Substitutions in an antibody Fv against a Julieunavirus helix-turn-helix protein

The target is a helix-turn-helix DNA binding domain protein from Julieunavirus, or possibly one domain of it. The site is a helix bearing an exposed phenylalanine and several basic side chains, together with neighboring loops and the start of another helix. All structures and outcomes here are computed, and none has been measured.

Target sequence: MSPREEVGLPKYPDVEVELLGQDGNGFGIVAKVQRALRQAGVPAAEVTAYVNEATDGDYDNLLAVTGQWITIR

Starting Fv: VH: QVQLVQSGAEVKKPGESLKISCKGSGYTSTELSDGWVRQKPGKGLEWVGIIDLDVGSTRYSPSFQGLVTFSADKSSSTAYLQWSSLQASDTAIYYCARALDTSSVFTYDVWGQGTTVTVSS VL: QSVLTQPPSASGTPGQRVTISCSGGSSNIGSSDVNWYQQLPATAPKLLIYNNNKRASGVSDRFSGSKSGTSASLAISGLQSVDEADYFCAAEEKRSMLLLFGGGTKLTVL

Co-folded model of the target and the binder:
């Protein structure tokens, strides 16, 4: 378990994605996060790592991974 | 208003490749997704998958994974559906569809007219 | 493939109210909104109802939708011959992040 996971801080805490109060689907959420990471200058390899982690499971996994990478608002 | 215009009907033989298109117009945003839906003769609607035209991400129905490839040209609002080797069982009408609300990409507000693909054995 | 179950057919006479059911599970209809599409003969599908119960632009108020638990229903009041079409429900499967369509219901106006 990495130190980042233990403290619960997202990998890119200054990258914020609005998901609260919206009826979002998993595909749409991943696309929003990809856009936000790209906009913030995150390297393409890191964006690919996010996509692979987020889509390697069900919707609950997608939300958990998303919160590990960026700030959900 | 917003429209989707698909490429024309195709008559192909098994083993041939094919790429069909879906061009959107009238959109005010470039953050669009394009869904693909298959309808075999006399049958219902089958979701093929979806592509985001901006970031290029894709999601395929398991029945189509590895059998088709999505691509897009963001600047022309065009999505593509491609086969490397058609089979007779690919004979169907293929629709593209898109949501107007980018926060609700599976709500298909706009549909293309369909592209009929006939693969004769 | 689809796991949303619709009756294959439904019928009614002009002026009647008809309902079309769509049954799923907790990980699709129970967890996501339901949309309904109308497909008139030899045409592309058209969005009819979204977010369970909201009518798409230009759709008659004779069409209404509802959802309870893992089931959804499309109701058509004041049935007309022009309502003769195929009707499909759709919902996201949250376990796999896929879109599901129901098998479709052919509505006949007698």
């Amino acid at each position: 378990m990495s130190p980042r996971e233990e403290v619960g801080l997202p990998k890119y805490p200054d990258v914020e994605v609005e998901l609260l109060g919206q009826d979002g689907n998993g595909f749409g959420i991943v696309a929003k996060v990809q856009r936000a990471l790209r906009q913030a200058g995150v390297p393409a390899a890191e964006v690919t790592a996010y996509v692979n982690e987020a889509t390697d499971g069900d919707y609950d996994n997608l939300l958990a991974v998303t919160g590990q990478w960026i700030t959900i608002r | 208003q917003v429209q989707l215009v698909q490429s024309g009907a195709e008559v192909k033989k098994p083993g041939e490749s094919l790429k069909i298109s879906c061009k959107g117009s009238g959109y005010t945003s470039t953050e669009l997704s394009d869904g693909w839906v298959r309808q075999k003769p006399g049958k219902g609607l089958e979701w093929v998958g979806i592509i985001d035209l901006d970031v290029g991400s894709t999601r395929y129905s398991p029945s189509f994974q590895g059998l088709v490839t999505f691509s897009a040209d963001k600047s022309s609002s065009t999505a593509y559906l491609q086969w490397s080797s058609l089979q007779a069982s690919d004979t169907a009408i293929y629709y593209c569809a898109r949501a107007l609300d980018t926060s609700s990409v599976f709500t298909y507000d706009v549909w293309g007219q369909g592209t009929t693909v006939t693969v004769s054995s | 493939q689809s796991v949303l179950t619709q009756p294959p057919s439904a019928s009614g006479t002009p002026g009647q109210r008809v309902t079309i059911s769509c049954s799923g599970g907790s990980s699709n209809i129970g967890s996501s909104d339901v949309n309904w599409y109308q497909q008139l003969p030899a045409t592309a599908p058209k969005l009819l109802i979204y977010n369970n119960n909201k009518r798409a632009s230009g759709v008659s108020d004779r069409f209404s939708g509802s959802k309870s638990g893992t089931s959804a229903s499309l109701a058509i009041s004041g049935l007309q011959s022009v309502d003769e079409a195929d009707y499909f429900c759709a919902a996201e499967e949250k376990r796999s992040m896929l879109l599901l369509f129901g098998g479709g219901t052919k509505l006949t106006v007698l």

Numbering runs sequentially along each chain, and residues labelled heavy-chain or light-chain belong to the antibody. At the outset, acidic heavy-chain residues face target Arg35 and Arg38, CDR-H2 meets target Phe27, and CDR-L3 reaches target Asn25 and Tyr59. Each variant is built on the best design so far, the incumbent.

1. Light-chain Arg95, in CDR-L3, grazes target Gly57 and Asp58. How does the Arg95Lys variant bind compared with the incumbent? Prediction: about as well, so the starting design stays. The lysine forms a salt bridge with target Asp60, and its backbone hydrogen bonds to that of Tyr59. Keeping a positive charge beside this acidic stretch may be why little changes.

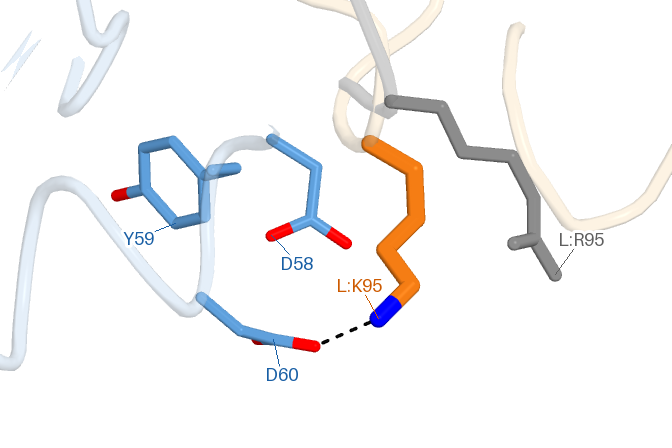
Light-chain Arg95Lys, with the old side chain gray, the new one orange, and target Asp58, Tyr59 and Asp60 blue. Dashes in these pictures mark polar contacts in a single prediction; a bond that most other predictions lack is treated as absent in the text.

2. Heavy-chain Ser57, in CDR-H2, lightly contacts target Phe27, Ala31 and Gln34, while light-chain Arg95 skims Gly57 and Asp58. Is heavy-chain Ser57Gly/light-chain Arg95Ser a worse binder than the incumbent? Prediction: no, it is roughly equivalent, and it is not kept. Both smaller residues remain marginal. Heavy-chain Val105 gains contact with target Phe27 as heavy-chain Asp52 loses Ala31. Neither original side chain seems essential here.

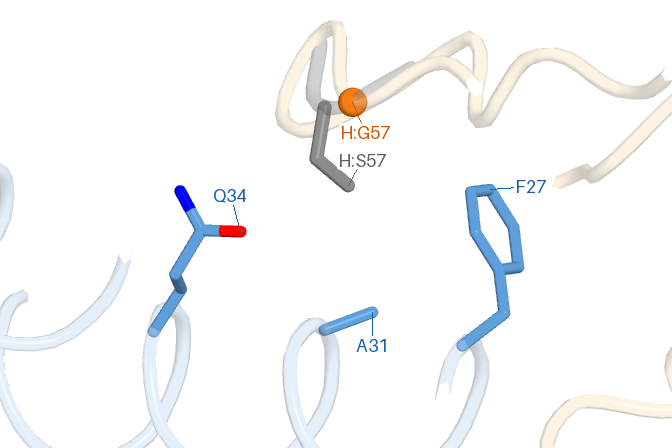
Heavy-chain Ser57Gly beside target Phe27, Ala31 and Gln34.

3. Heavy-chain Arg59, in CDR-H2, lies against target Phe27. In which direction does Arg59Tyr push binding? Prediction: downward, so arginine stays. Tyrosine also meets Phe27, but heavy-chain Asp52 loses its contact with target Ala31. Arginine's flexible chain and flat guanidinium group may fit against the ring better than a rigid aromatic partner does.

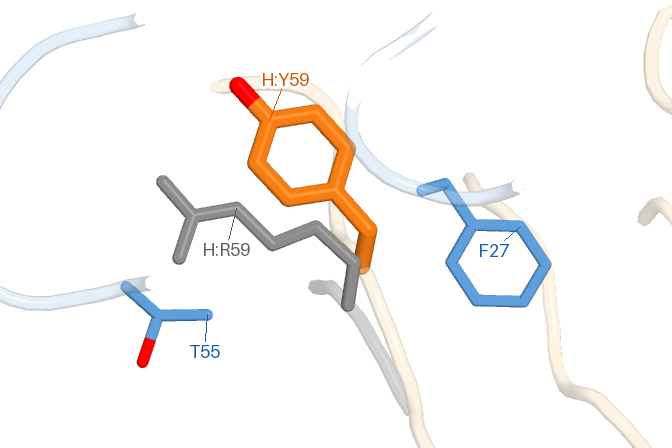
Heavy-chain Arg59Tyr with target Phe27 and Thr55.

4. Heavy-chain Thr58, in CDR-H2, brushes target Phe27, and heavy-chain Ser103, in CDR-H3, brushes Gln22, Asp23, Gly24 and Lys32. How does Thr58Val/Ser103Ala compare with the incumbent? Prediction: it binds much the same, and the incumbent stands. Both positions remain peripheral, although heavy-chain Val105 now meets target Gly28. The lost hydroxyl groups apparently contribute little in this setting.

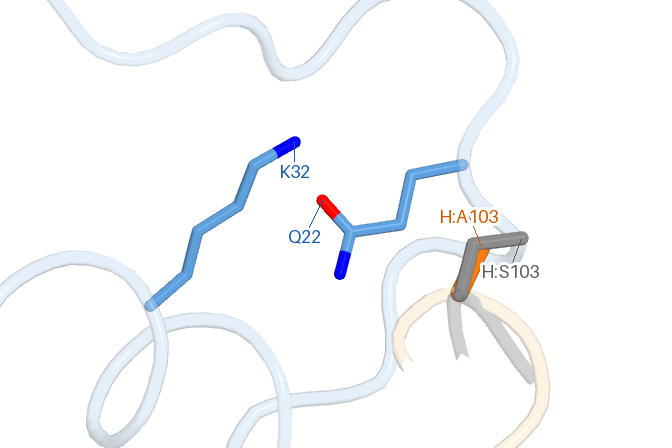
Heavy-chain Ser103Ala near target Gln22 and Lys32.

5. Heavy-chain Ser103Tyr puts a large ring where serine only skirts target Lys32 and the loop around Asp23. Is this variant worse at binding? Prediction: no, it is about level with the incumbent, which stays. Tyrosine rests against target Leu20 and Lys32, heavy-chain Thr102 hydrogen bonds to Lys32, and heavy-chain Val105 meets Asn25 and Gly28. The contacts do not explain why this broader interface brings no gain.

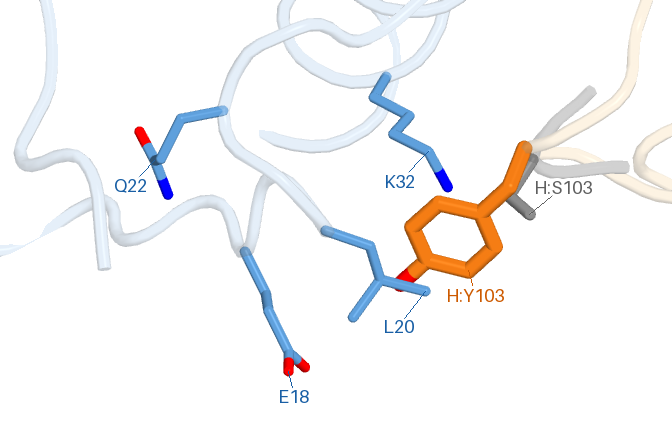
Heavy-chain Ser103Tyr among target Glu18, Leu20, Gln22 and Lys32.

6. Target Phe27 has faint contact with heavy-chain Ser33, in CDR-H1, and firmer contact with heavy-chain Ile50, in CDR-H2. Which way does Ser33Ala/Ile50Leu move binding? Prediction: downward, and the pair is dropped. Leucine still meets Phe27, but alanine has no lasting contact. Heavy-chain Asp52 comes away from Phe27 and Ala31, and heavy-chain Asp54 loses its packing against Arg35, though light-chain Met97 gains Asp58. Either substitution could be unsettling CDR-H2.

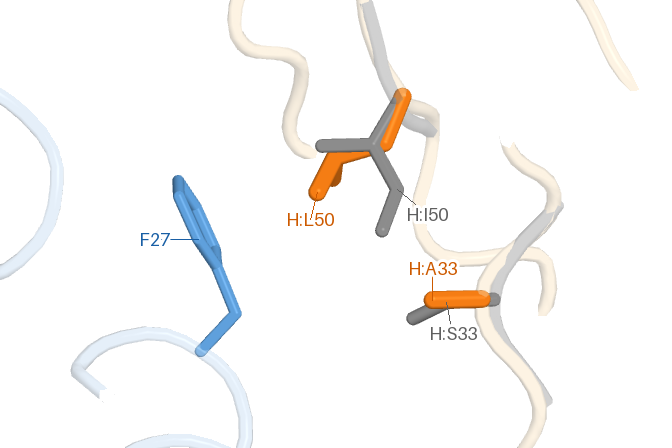
Heavy-chain Ser33Ala/Ile50Leu around target Phe27, with the old binder overlaid on the new pose.

7. Heavy-chain Asp52, in CDR-H2, touches target Phe27 and Ala31 and forms a salt bridge with Arg35. How does Asp52Asn bind relative to the incumbent? Prediction: about equally, so aspartate remains. Asparagine trades those contacts for a hydrogen bond to target Gln34, and heavy-chain Asp54 loses packing against Arg35. Meanwhile light-chain Arg95 gains a salt bridge to target Asp60 and a backbone hydrogen bond to Tyr59, which may compensate.

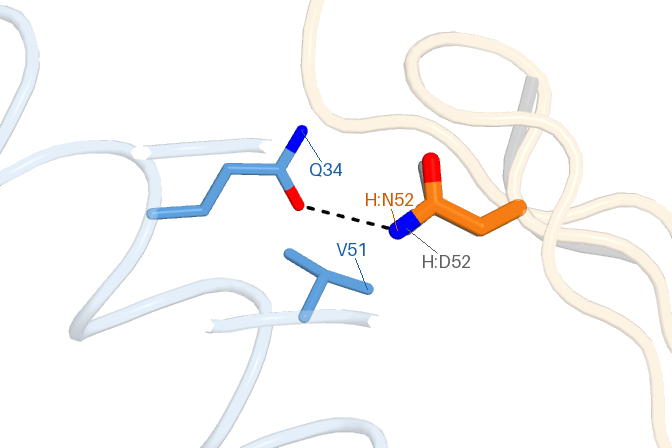
Heavy-chain Asp52Asn with target Gln34 and Val51, the old binder overlaid on the new pose.

8. Heavy-chain Asp54, in CDR-H2, pairs with both target Arg35 and Arg38, while heavy-chain Ser57 sits at the edge of Phe27, Ala31 and Gln34. Is Asp54Glu/Ser57Thr worse than the incumbent? Prediction: yes, it is worse, and it is set aside. Threonine leans on Phe27 and hydrogen bonds to Gln34, but glutamate keeps only Arg35. The longer acid may be poorly placed to reach both arginines, although the substitutions are not tested separately.

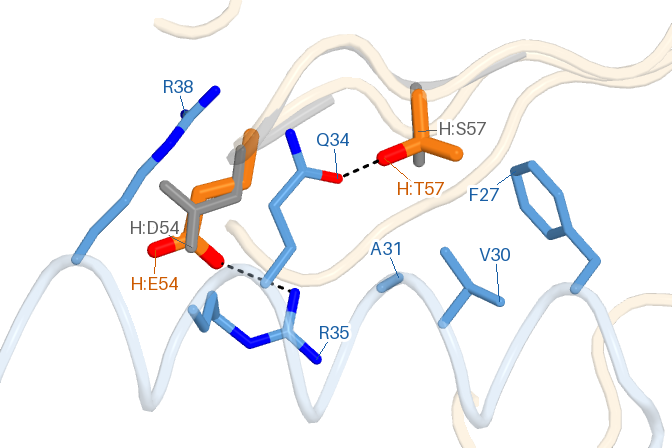
Heavy-chain Asp54Glu/Ser57Thr facing target Phe27, Gln34, Arg35 and Arg38.

9. Heavy-chain Ser33 only just reaches target Phe27. In which direction does Ser33Met push binding? Prediction: downward, so serine stays. Methionine lies against target Phe27 and Ala31, but heavy-chain Asp52 loses Ala31, and heavy-chain Asp54 and Val55 lose packing against Arg35. The longer side chain seems to make its contacts at its neighbors' expense.

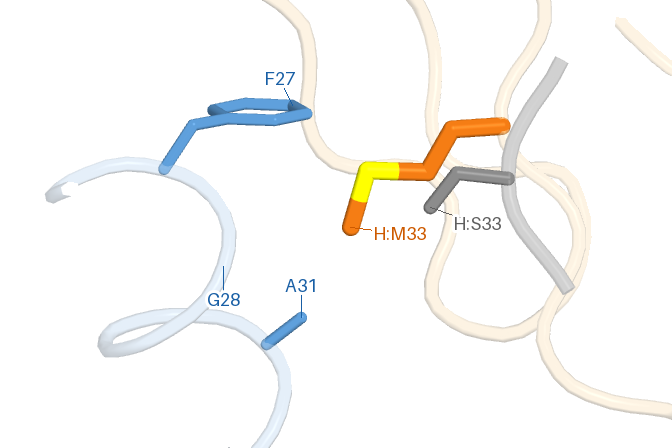
Heavy-chain Ser33Met beside target Phe27, Gly28 and Ala31.

10. Heavy-chain Ser104, in CDR-H3, grazes target Asn25, as light-chain Arg95 does Gly57 and Asp58. How does heavy-chain Ser104Asn/light-chain Arg95Lys compare with the incumbent? Prediction: it binds more tightly and becomes the new incumbent. Asparagine makes no stable target contact and lysine only brushes Asp58, but light-chain Met97 gains target Asp58 and Tyr59. The lysine alone is neutral in variant 1, so the asparagine or the combination presumably matters, perhaps through loop shape.

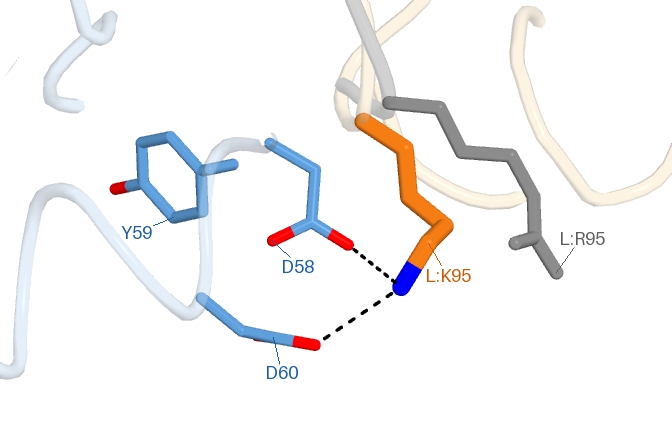
Light-chain Arg95Lys near target Asp58, Tyr59 and Asp60.

11. In this incumbent, heavy-chain Ser33 still has only glancing contact with target Phe27. Is the Ser33Trp variant a worse binder? Prediction: yes, far worse, and serine is retained. Tryptophan covers target Phe27, Gly28 and Ala31, and heavy-chain Phe106 also reaches Phe27. However, heavy-chain Asp52 loses Phe27 and Ala31, and heavy-chain Glu31 loses packing against Arg35. As with methionine, bulk here probably crowds the surrounding residues off the helix.

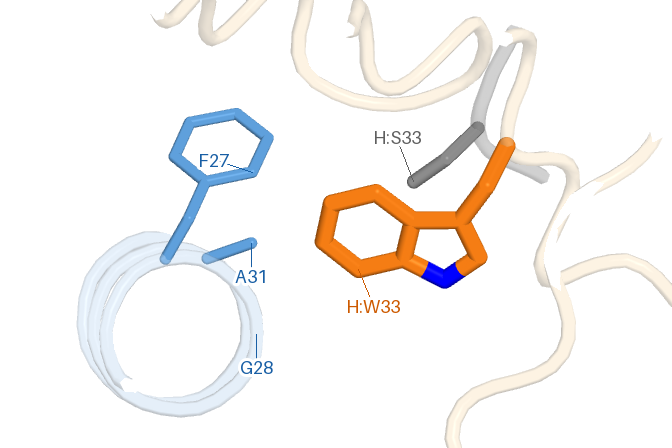
Heavy-chain Ser33Trp beside target Phe27, Gly28 and Ala31.

12. Heavy-chain Val55, in CDR-H2, sits against target Ala31, Gln34 and Arg35, and light-chain Met97, in CDR-L3, nestles among Gly26, Asp58, Tyr59 and Leu62. Where does heavy-chain Val55Gln/light-chain Met97Tyr send binding? Prediction: steeply downward, and neither is kept. Glutamine hydrogen bonds to target Arg38 but leaves Ala31, and heavy-chain Asp54 loses its salt bridge to Arg38. Tyrosine exchanges target Asp58 and Tyr59 for Thr55. The new hydrogen bonds seem not to repay these losses, though either substitution could be responsible.

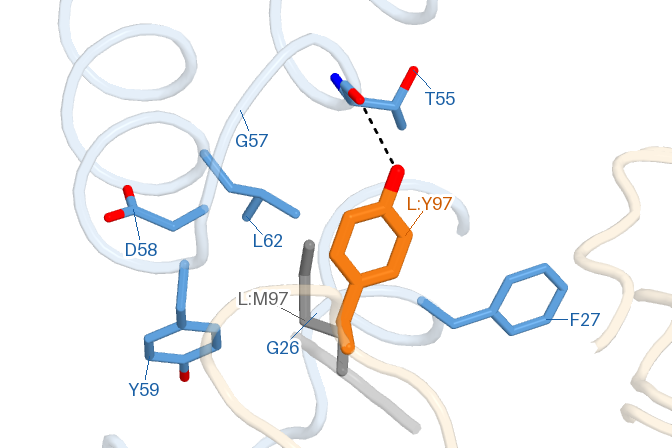
Light-chain Met97Tyr among target Gly26, Thr55, Asp58, Tyr59 and Leu62.

13. Heavy-chain Asp52 contacts target Phe27, Ala31 and Arg35, whereas heavy-chain Ser103 now has no steady partner. How does Asp52Asn/Ser103Asp bind compared with the incumbent? Prediction: more weakly, so the incumbent holds. Asparagine keeps only Phe27, and the new aspartate finds no lasting contact. A plausible reading is that the salt bridge to Arg35 is lost without the compensation seen in variant 7, but the added aspartate may also play a part.

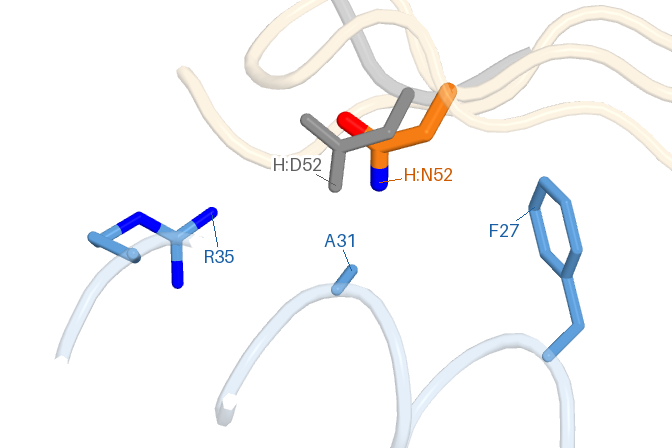
Heavy-chain Asp52Asn with target Phe27, Ala31 and Arg35.

14. Heavy-chain Ile50 rests against target Phe27. Is Ile50Trp worse at binding than the incumbent? Prediction: no, it is better, and tryptophan is carried forward. It keeps the contact with Phe27, which light-chain Met97 now joins and heavy-chain Asp52 gives up. Heavy-chain Ser103 also gains a hydrogen bond to target Lys32. The broad indole probably offers the phenyl ring a better surface and may adjust how the other loops sit.

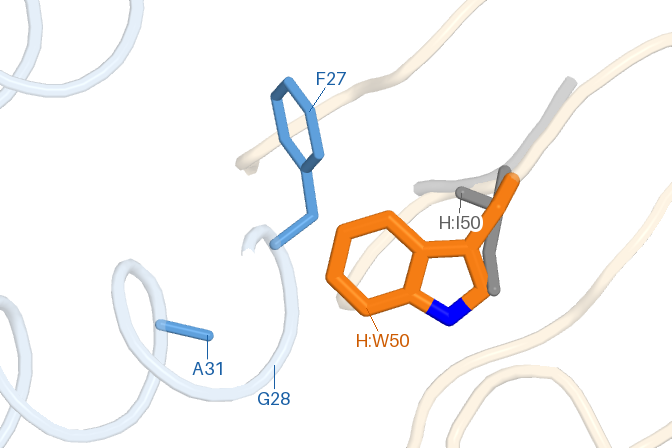
Heavy-chain Ile50Trp with target Phe27, Gly28 and Ala31.

15. Heavy-chain Ser103 now hydrogen bonds to target Lys32. In which direction does Ser103Asp push binding? Prediction: upward, and this variant takes over as incumbent. Aspartate forms a salt bridge with Lys32 and lies against target Leu20, so charge pairing is the likely reason. The same substitution finds no partner in variant 13, which suggests that its value depends on the surrounding residues bringing CDR-H3 within reach.

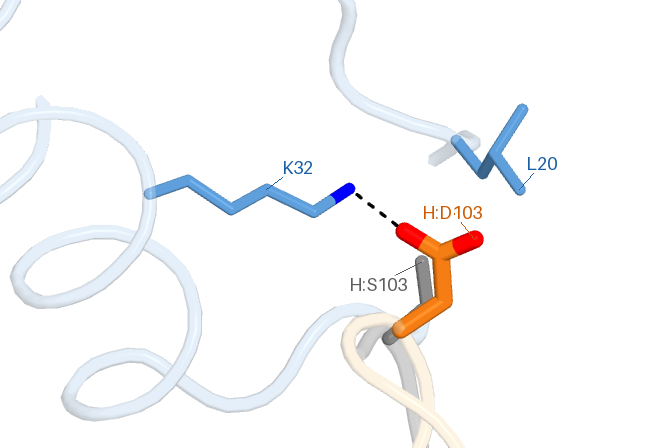
Heavy-chain Ser103Asp beside target Leu20 and Lys32.

16. Heavy-chain Glu31, in CDR-H1, forms a salt bridge with target Arg35, and heavy-chain Val55 fits against Ala31, Gln34 and Arg35. How does Glu31Asp/Val55Thr compare with the incumbent? Prediction: it binds far more weakly and is discarded. The shorter acid pairs with target Arg38 instead, threonine moves to target Val51, and heavy-chain Asp52 loses both Ala31 and its bridge to Arg35. Together, these conservative substitutions appear to dismantle much of the network around Arg35.

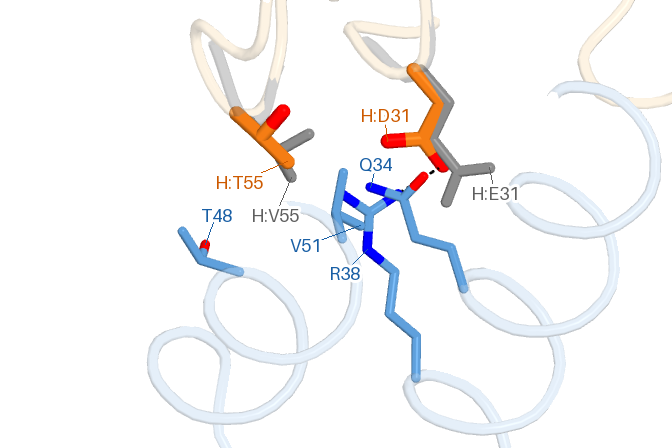
Heavy-chain Glu31Asp/Val55Thr with target Gln34, Arg38, Thr48 and Val51, the old binder overlaid on the new pose.

17. Heavy-chain Asp54 bridges target Arg35 and Arg38, and heavy-chain Asp103 pairs with Lys32 while touching Leu20. Is Asp54Ser/Asp103Glu a worse binder? Prediction: yes, by a wide margin, and both aspartates stay. Serine hydrogen bonds to target Gln34, and glutamate touches Lys32 without a salt bridge. The pose shifts: heavy-chain Asp52 loses Ala31 and Arg35, while heavy-chain Arg59 reaches the target backbone at Thr55 and Gly57. Lost charge pairing is the likely cause, but each substitution's share is unknown.

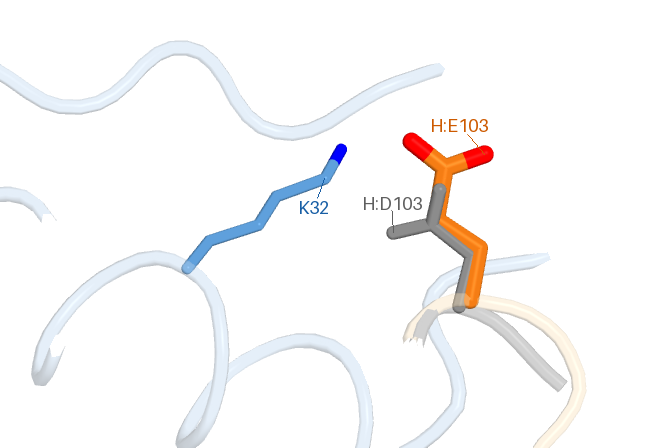
Heavy-chain Asp103Glu near target Lys32, with the old binder overlaid on the new pose.

The best design overall is variant 15, which carries heavy-chain Ile50Trp/Ser103Asp/Ser104Asn and light-chain Arg95Lys. It is predicted to bind far better than the starting Fv, and its interface is modelled with confidence.

Final Fv: VH: QVQLVQSGAEVKKPGESLKISCKGSGYTSTELSDGWVRQKPGKGLEWVGWIDLDVGSTRYSPSFQGLVTFSADKSSSTAYLQWSSLQASDTAIYYCARALDTDNVFTYDVWGQGTTVTVSS VL: QSVLTQPPSASGTPGQRVTISCSGGSSNIGSSDVNWYQQLPATAPKLLIYNNNKRASGVSDRFSGSKSGTSASLAISGLQSVDEADYFCAAEEKKSMLLLFGGGTKLTVL

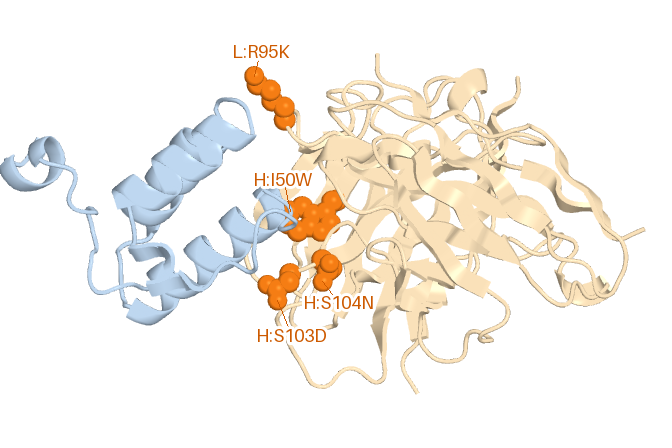
The final complex, with the target pale blue, the binder pale orange and the side chains that differ from the start as orange spheres.

What, then, does this target want from a binder? The predictions favor well-placed acids along its basic helix: heavy-chain Glu31, Asp52 and Asp54 around target Arg35, with Asp54 also reaching Arg38, and heavy-chain Asp103 at Lys32. Around target Phe27 they favor aromatic heavy-chain Trp50, flanked by flexible heavy-chain Arg59 and light-chain Met97, with compact, nonpolar heavy-chain Val55 beside Ala31. Heavy-chain Val105 and Phe106 and light-chain Glu92 hold target Asn25. Light-chain Lys94 and Lys95 meet target Tyr59, and the latter, favored together with heavy-chain Asn104, also pairs with Asp58.

The predictions disfavor bulk at heavy-chain position 33 and tyrosine at heavy-chain position 59. They also argue against altering heavy-chain Glu31 or Asp54 or making heavy-chain Val55 polar, although that evidence comes only from paired substitutions. Extra contact is no guarantee of better modelled binding, especially when it loosens the antibody's hold around target Arg35.